A binder at this site on 2-succinyl-6-hydroxy-2,4-cyclohexadiene-1-carboxylate synthase faced a mixed surface, where acidic and basic side chains lay beside nonpolar ones across helices and loops. The chemical problem was to cover the nonpolar groups without leaving their polar neighbours short of both water and partners.

Target sequence: MSNFFLPYLKSHFHGTCNGSGEQLLICLHGFGESAAHFSPLTEGLGDQFTIIALDMPLHGKTDWQENRVFEKDDLVAVVMRVLHRYEKERFSLLGYSMGGRLALCLVEKMPTRIDHLIMLAADGLKNNPWHMFVTQTGIGNKLFKYNTFHPQLFFTLLHLWRRLGLLNQSIYKFALHRMDQPEKRELVYNVWTIMRKMMPDKKRCKQLLSGYHVLTLLVFGKYDRVIPPILGTRFADGSFPCKMIVLEKGHQLISTELGFIIKKNL

Starting nanobody (VHH) sequence: EVQLVESGGGLVQPGGSLTLSCAASGFTFSFNKMAWYRQAPGKKRELVAAIGNFGSTKYMDSVKGRFTISRDNAKNSVYLQMNSLRAEDTAVYYCARLYYATGEPASWGQGTLVTVSS

This is the structural model for those sequences.
Amino acid sequence: MSNFFLPYLKSHFHGTCNGSGEQLLICLHGFGESAAHFSPLTEGLGDQFTIIALDMPLHGKTDWQENRVFEKDDLVAVVMRVLHRYEKERFSLLGYSMGGRLALCLVEKMPTRIDHLIMLAADGLKNNPWHMFVTQTGIGNKLFKYNTFHPQLFFTLLHLWRRLGLLNQSIYKFALHRMDQPEKRELVYNVWTIMRKMMPDKKRCKQLLSGYHVLTLLVFGKYDRVIPPILGTRFADGSFPCKMIVLEKGHQLISTELGFIIKKNL
Amino acid sequence: EVQLVESGGGLVQPGGSLTLSCAASGFTFSFNKMAWYRQAPGKKRELVAAIGNFGSTKYMDSVKGRFTISRDNAKNSVYLQMNSLRAEDTAVYYCARLYYATGEPASWGQGTLVTVSS
Repeated sequence: MSNFFLPYLKSHFHGTCNGSGEQLLICLHGFGESAAHFSPLTEGLGDQFTIIALDMPLHGKTDWQENRVFEKDDLVAVVMRVLHRYEKERFSLLGYSMGGRLALCLVEKMPTRIDHLIMLAADGLKNNPWHMFVTQTGIGNKLFKYNTFHPQLFFTLLHLWRRLGLLNQSIYKFALHRMDQPEKRELVYNVWTIMRKMMPDKKRCKQLLSGYHVLTLLVFGKYDRVIPPILGTRFADGSFPCKMIVLEKGHQLISTELGFIIKKNL
Repeated sequence: EVQLVESGGGLVQPGGSLTLSCAASGFTFSFNKMAWYRQAPGKKRELVAAIGNFGSTKYMDSVKGRFTISRDNAKNSVYLQMNSLRAEDTAVYYCARLYYATGEPASWGQGTLVTVSS
């Protein structure tokens, strides 16, 4: 494993390089994770791919110094710098959770350069109305910032909705875990805000995946209550070349075994 | 270019107080965690206090209850209020910008000297 930095405007992006294969695989991590999360995939995929995992803004050793949020064209530019560094015109793309939503944004912008799309428990397959409100409106984002400092109303409503049966236990536990400490609340606010423009058009993505023959692999965990497999089933509607696998796992899919499963199914 | 400019250092007697300031420019201050480090002669640079972008704080054990880190996002500034100063607090104090996720230093200021002497 080697580490590298890519300058971009005033910023720099950190990434890792694993494997020695002829093809380039670019990996995008989930919320609160880093490029290091993908290292287990090297044993299964490193012979076919040179595996480039990138730290996104506010993650790992990436240093976002622009006075604005991270935009789709910034992500494209960073990926283009990776392609230039490794002297490649095309790449395969892998996104885990939040990274899946970012991967769909790349499909929208550079479909002609993508050989395979691999989506692991991917976010972005369904729009969450609350997420949309707090990220896409000015008033919503101000309320989100206020709630990060003063979460009492949020917790009161969360408890009330669970007690009234309006909120299932898995969503309740997930929300509570993400918001129970100041540091966790700060992370959610900062990451959701900096990524607020990373909203893919799923219908357009499917049209592009079909039109450019991008071979797509979806992987979900059978017991994943945050991003359940039904979202993958609905996305894989027959309009584009797509294969779906459901593993006997929860949300945490990345392992050495997964690398071999992906290899077998490309 | 990232710039961190410390001020407020000086000579103070034991038991005295001092306020350090750090003016930051060249980056989005509100997205960044900030810290104060110090380096005494012949010793390694050590973390004194850190502050998250929404105000969560962390302190080294020897300064808890005596030092307070704060920030003003409107002024792009971070502060260290030092009370009940001791001779062992004598050091060059550095403002640092931290990588958000790892908490490791990404950028440093030039430092300001604090001398605690009778």

All structures and binding effects were computed, and none was measured experimentally. Residues were numbered sequentially along each chain, not by an antibody scheme.

Initially, the binder's CDR1 met a target loop around Q65, its CDR2 lay against the helices, and its CDR3 reached from the target's L58–D63 stretch to L187 and N190. Each mutant was built from, and compared with, the best design up to that point, called the parent sequence.

## N53H+A101Q

The N53H+A101Q change, in CDR2 and CDR3, seemed to hurt predicted binding. Binder N53 had formed a hydrogen bond to target N190, and binder A101 had rested against target H59. Both replacements were bulkier and may have fitted poorly, but the mutant could not be placed reliably on the target, and the effects of the two edits could not be separated.

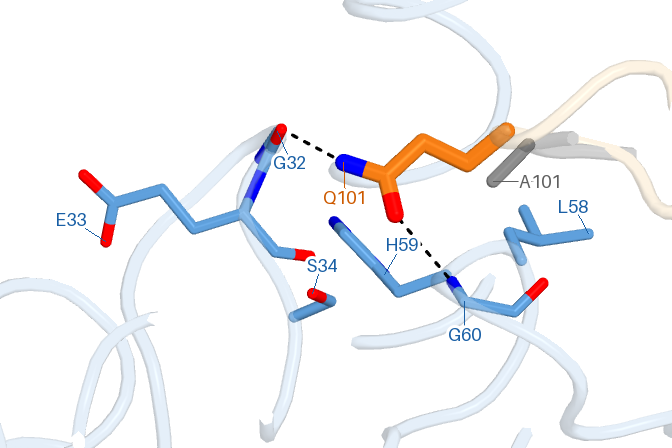
The binder's A101Q edit near target L58, H59 and G60, with the old side chain in gray, the new one in orange and target residues in blue. Dashes in these pictures mark polar contacts in a single prediction; only those that persist from model to model count as bonds in the text.

## Y100R

The Y100R mutant was expected to bind less tightly than the parent sequence. This CDR3 tyrosine had lain against target L58, L187 and N190, hydrogen bonding to the last. No dependable binding geometry emerged with arginine, whose charge plausibly suited the leucines less well than an aromatic ring.

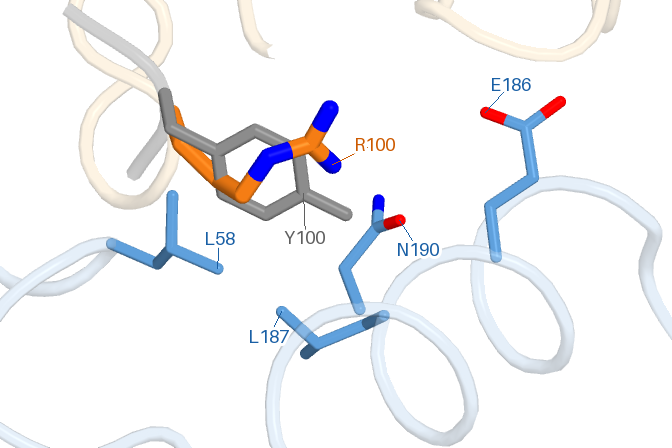
The Y100R edit beside target L58, E186, L187 and N190.

## Y100K

With Y100K, the binder was predicted to associate less readily than the parent sequence. The arrangement of the complex was again uncertain. Like arginine, lysine replaced the ring with a flexible cation, suggesting that the target's leucines favored a flat, uncharged partner.

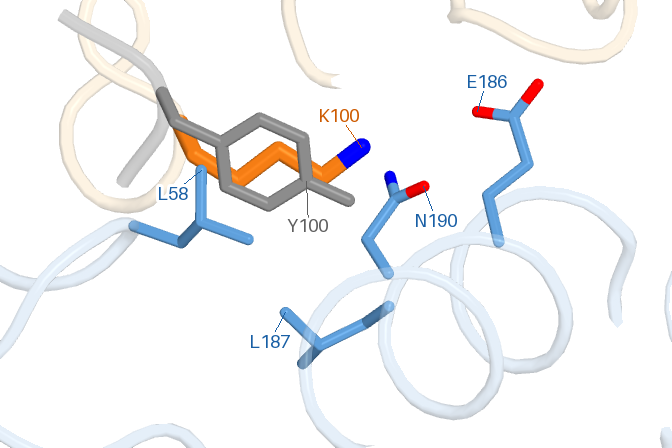
The Y100K edit beside target L58, E186, L187 and N190.

## N53D

The N53D edit appeared to weaken computed binding. Aspartate kept the shape of asparagine but could not donate a hydrogen bond to target N190, and it would bring negative charge near target E186. Either effect might have mattered, although no reliable model of the complex was available to check.

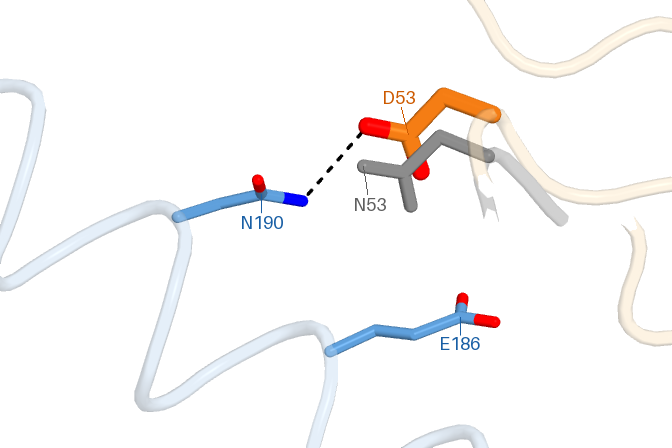
The N53D edit near target E186 and N190.

## P105A

The P105A mutant was expected to bind about as well as the parent sequence. Neither proline nor alanine at this CDR3 position made persistent contact with the target, consistent with a minor role. The starting design remained the parent sequence.

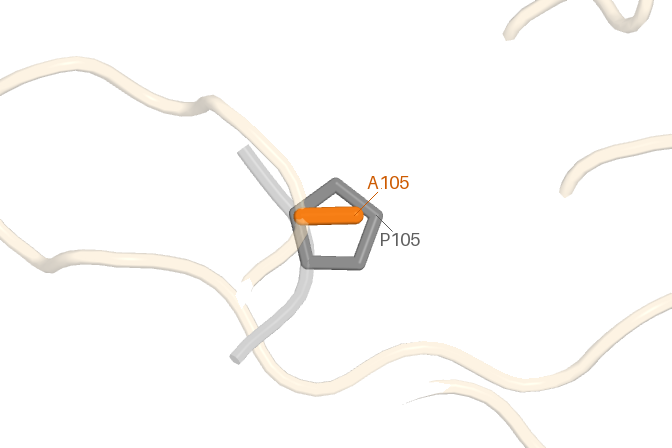
The P105A edit, with no target residue close enough to be drawn.

## T28I+F54L

The T28I+F54L mutant was predicted to associate more readily, and became the parent sequence. In CDR1, T28 had hydrogen bonded to the backbone of target E66. Isoleucine instead lay along target Q65, E66 and N67, with a backbone hydrogen bond to Q65. In CDR2, leucine gave up phenylalanine's contact with target T148 but kept those with K145, F149, E186 and Y189, including the backbone hydrogen bond to E186.

Elsewhere, target E186 gained hydrogen bonds from the binder's G55 backbone and Y100, while binder S56 met target F149. The smaller leucine may have let CDR2 settle closer, but neither edit was tested alone.

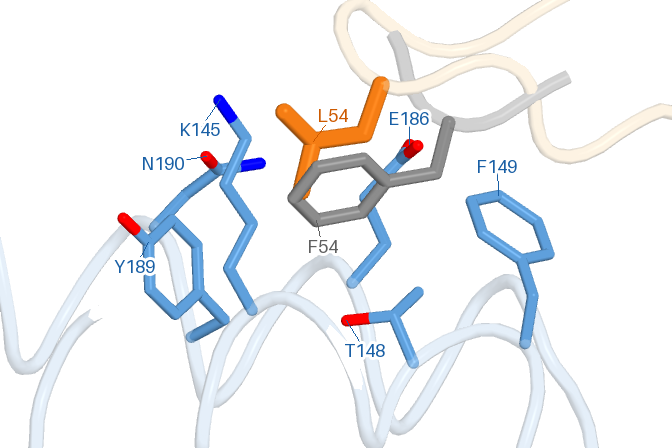
The F54L edit among target K145, T148, F149, E186 and Y189.

## F31N

The F31N change seemed to help predicted binding and was carried forward. This CDR1 phenylalanine had leaned on target N67, whereas asparagine only grazed target E66. The contacts did not explain the gain, though a small amide may have suited this polar loop better.

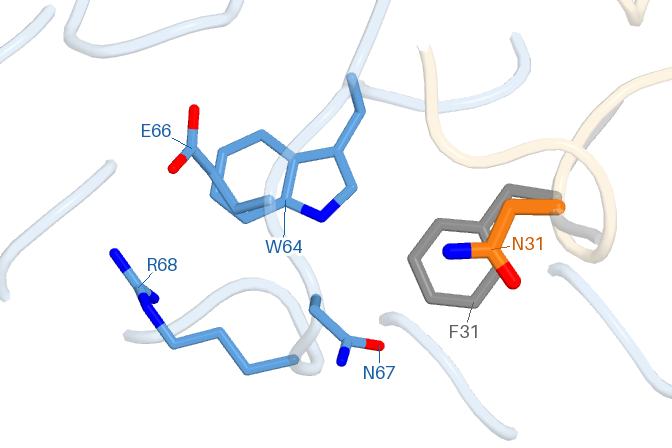
The F31N edit near target W64, E66, N67 and R68.

## G55F

The G55F mutant was expected to bind less tightly than the parent sequence. The new CDR2 ring reached target F149, but glycine's backbone hydrogen bond to target E186 disappeared, as did binder S56's contact with F149. Binder N53 gained a backbone hydrogen bond to E186, apparently too little to offset the disturbance from the added bulk.

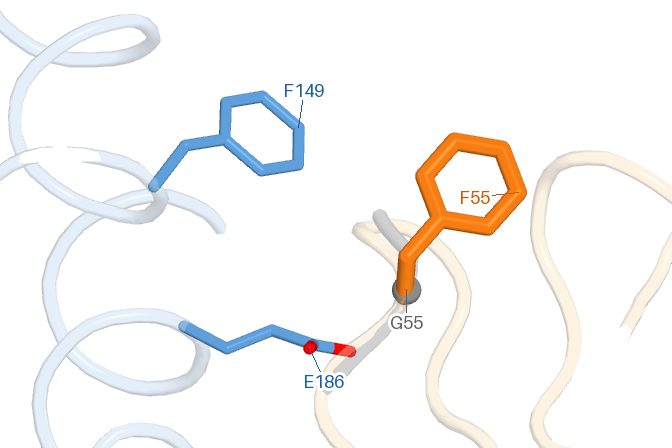
The G55F edit beside target F149 and E186.

## L54N

With L54N, modelled association was far less favorable than for the parent sequence. Asparagine hydrogen bonded to target E186 but lost leucine's packing against target K145, F149, E186 and Y189. Binder N53 and G55 also lost their hydrogen bonds, and binder S56 left F149, although binder A101 gained contact with target G60. A nonpolar side chain here, whether leucine or phenylalanine, probably helped anchor CDR2.

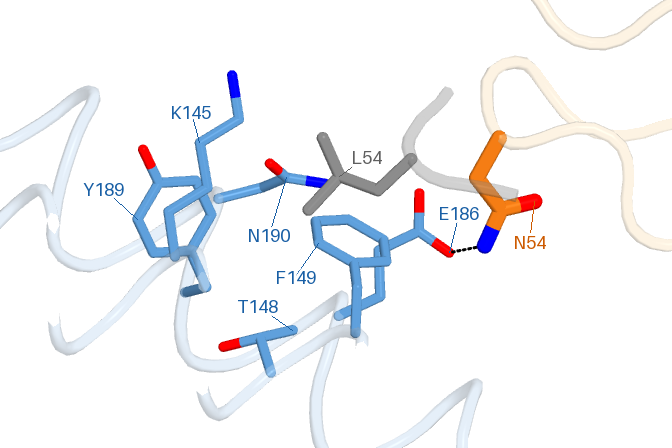
The L54N edit among target K145, F149, E186 and Y189.

## Y99R+Y100K

The Y99R+Y100K change in CDR3 seemed to hurt predicted binding severely. Binder R99 still lay against target K61, while binder K100 kept target L58 but lost L187 and the hydrogen bond to N190. Binder S56 lost contact with target E183 and its backbone hydrogen bond to E186. Repulsion from K61 may have contributed, but Y100K had been unfavorable alone in an earlier parent sequence, and Y99R was never isolated.

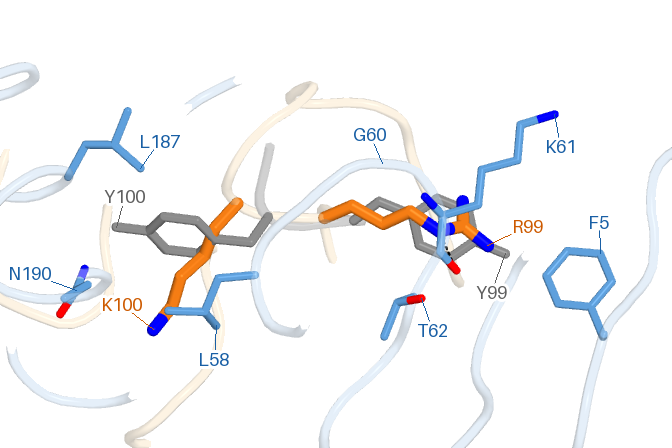
The Y99R+Y100K edits near target L58, K61, L187 and N190.

## T102S

The T102S mutant was expected to bind more tightly, and replaced the parent sequence. Removing a methyl group from this CDR3 residue preserved its hydroxyl and reduced its packing against target G60 to a glancing touch. The contacts offered no clear reason for the improvement.

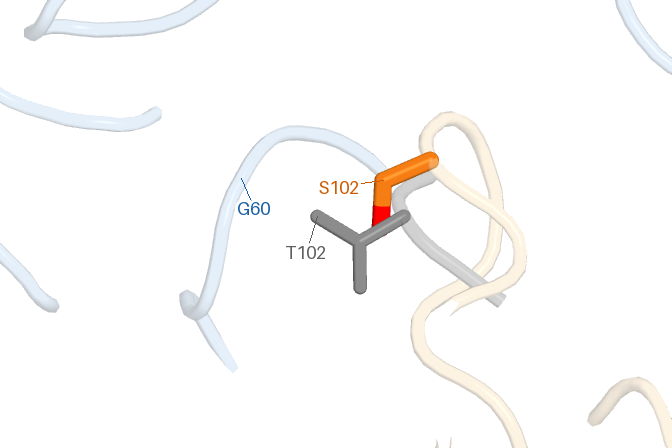
The T102S edit beside target G60.

## N53H

Carrying N53H as its only new edit, the binder was predicted to associate far less readily than the parent sequence. Histidine lost the hydrogen bond to target N190 and rested against target E186. Binder L54 parted from target K145 and Y189, and binder G55 lost its backbone hydrogen bond. The larger ring probably unseated CDR2, and a new salt bridge between binder E104 and target K61 did not compensate.

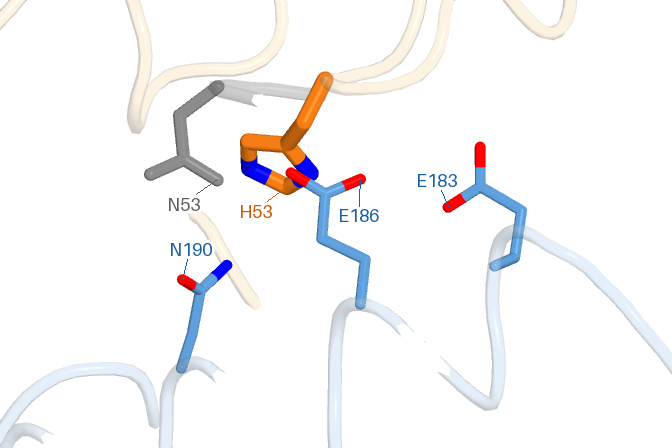
The N53H edit near target E183, E186 and N190.

## S56K

The S56K edit appeared to do large damage to computed binding. This CDR2 serine had nestled against target F149, P182 and E183, hydrogen bonding to target E186 through both backbone and side chain. Despite the nearby acids, lysine may have been too long for the space, an inference left tentative because no trustworthy bound structure emerged.

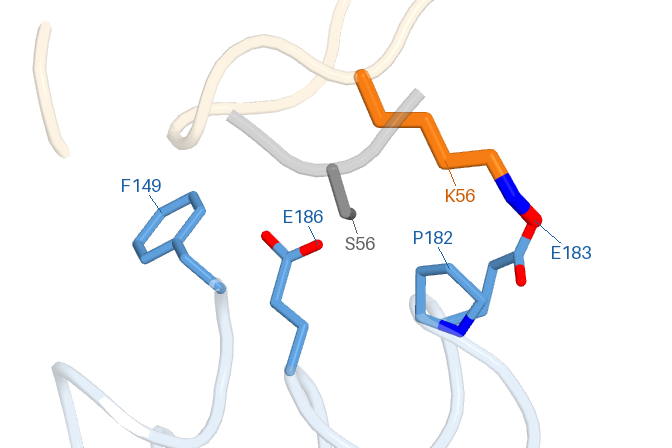
The S56K edit among target F149, P182, E183 and E186.

## G52T+Y99E

The G52T+Y99E mutant was expected to bind far less tightly than the parent sequence. In CDR2, threonine pressed against and hydrogen bonded to target E186, which glycine had scarcely reached, but binder L54 lost its backbone hydrogen bond to E186 and its contact with target K145. In CDR3, glutamate only brushed target G60 and K61, which tyrosine had covered.

Binder N32 gained a hydrogen bond to target Q65 and binder A101 met target G60, while binder I28 left target E66. Crowding in CDR2, loss of the tyrosine ring, or both could have been responsible.

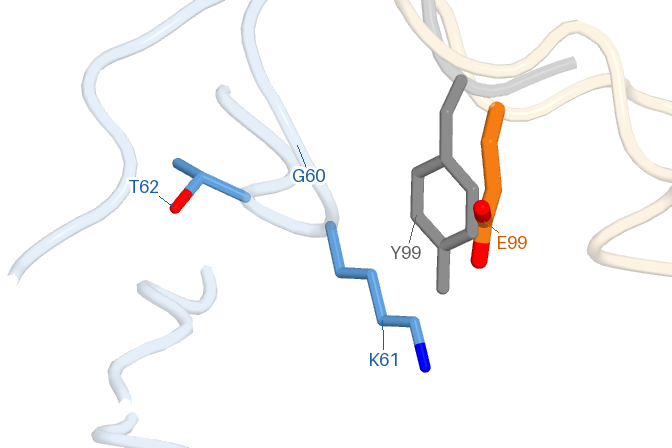
The Y99E edit beside target G60, K61 and T62.

## R97N

With R97N, the binder was predicted to associate less readily than the parent sequence. This CDR3 arginine had formed a salt bridge with target D63. The shorter, neutral asparagine made no lasting target contact, so the missing charge pair was the likely cause.

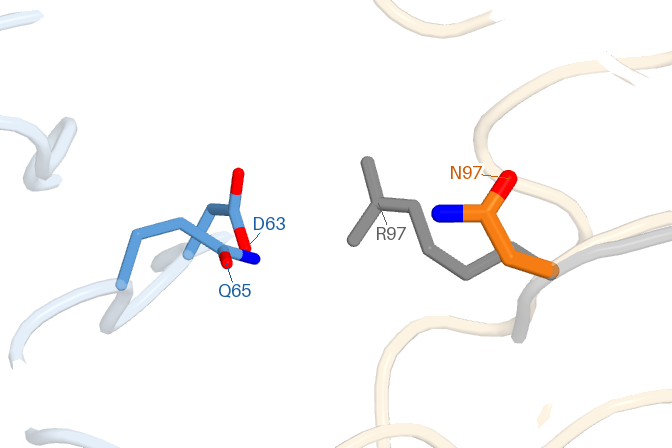
The R97N edit near target D63 and Q65.

## The final design and the target's preferences

The best design carried T28I+F31N+F54L+T102S. Its predicted binding was far better than that of the starting nanobody, and its interface was modelled with confidence.

Final sequence: EVQLVESGGGLVQPGGSLTLSCAASGFIFSNNKMAWYRQAPGKKRELVAAIGNLGSTKYMDSVKGRFTISRDNAKNSVYLQMNSLRAEDTAVYYCARLYYASGEPASWGQGTLVTVSS

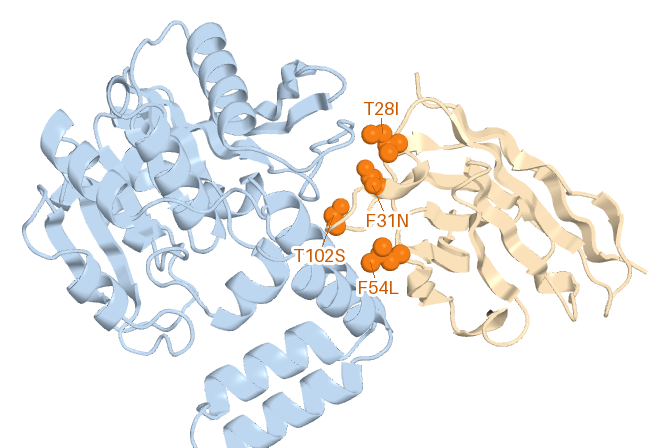
The whole final complex, with the target in pale blue, the binder in pale orange and side chains differing from the start as orange spheres.

The predictions favored a compact CDR2 fitted around target E186. This meant a neutral amide at binder position 53 for target N190, a nonpolar side chain at 54 against target F149 and Y189, and glycine and serine at 55 and 56 to hydrogen bond with E186.

In CDR3, they favored arginine at 97 opposite target D63, and tyrosine at 100 to cover target L58 and L187 while hydrogen bonding to E186 and N190. Binder Y99 over target K61 and binder I28 along target Q65–N67 also carried the interface, although neither position was edited alone. Smaller polar residues were preferred at binder positions 31 and 102, despite making less contact.

The predictions disfavored histidine or aspartate at binder position 53, a polar amide at 54, bulk at 55 or 56, removal of the charge at 97, and a cation at 100.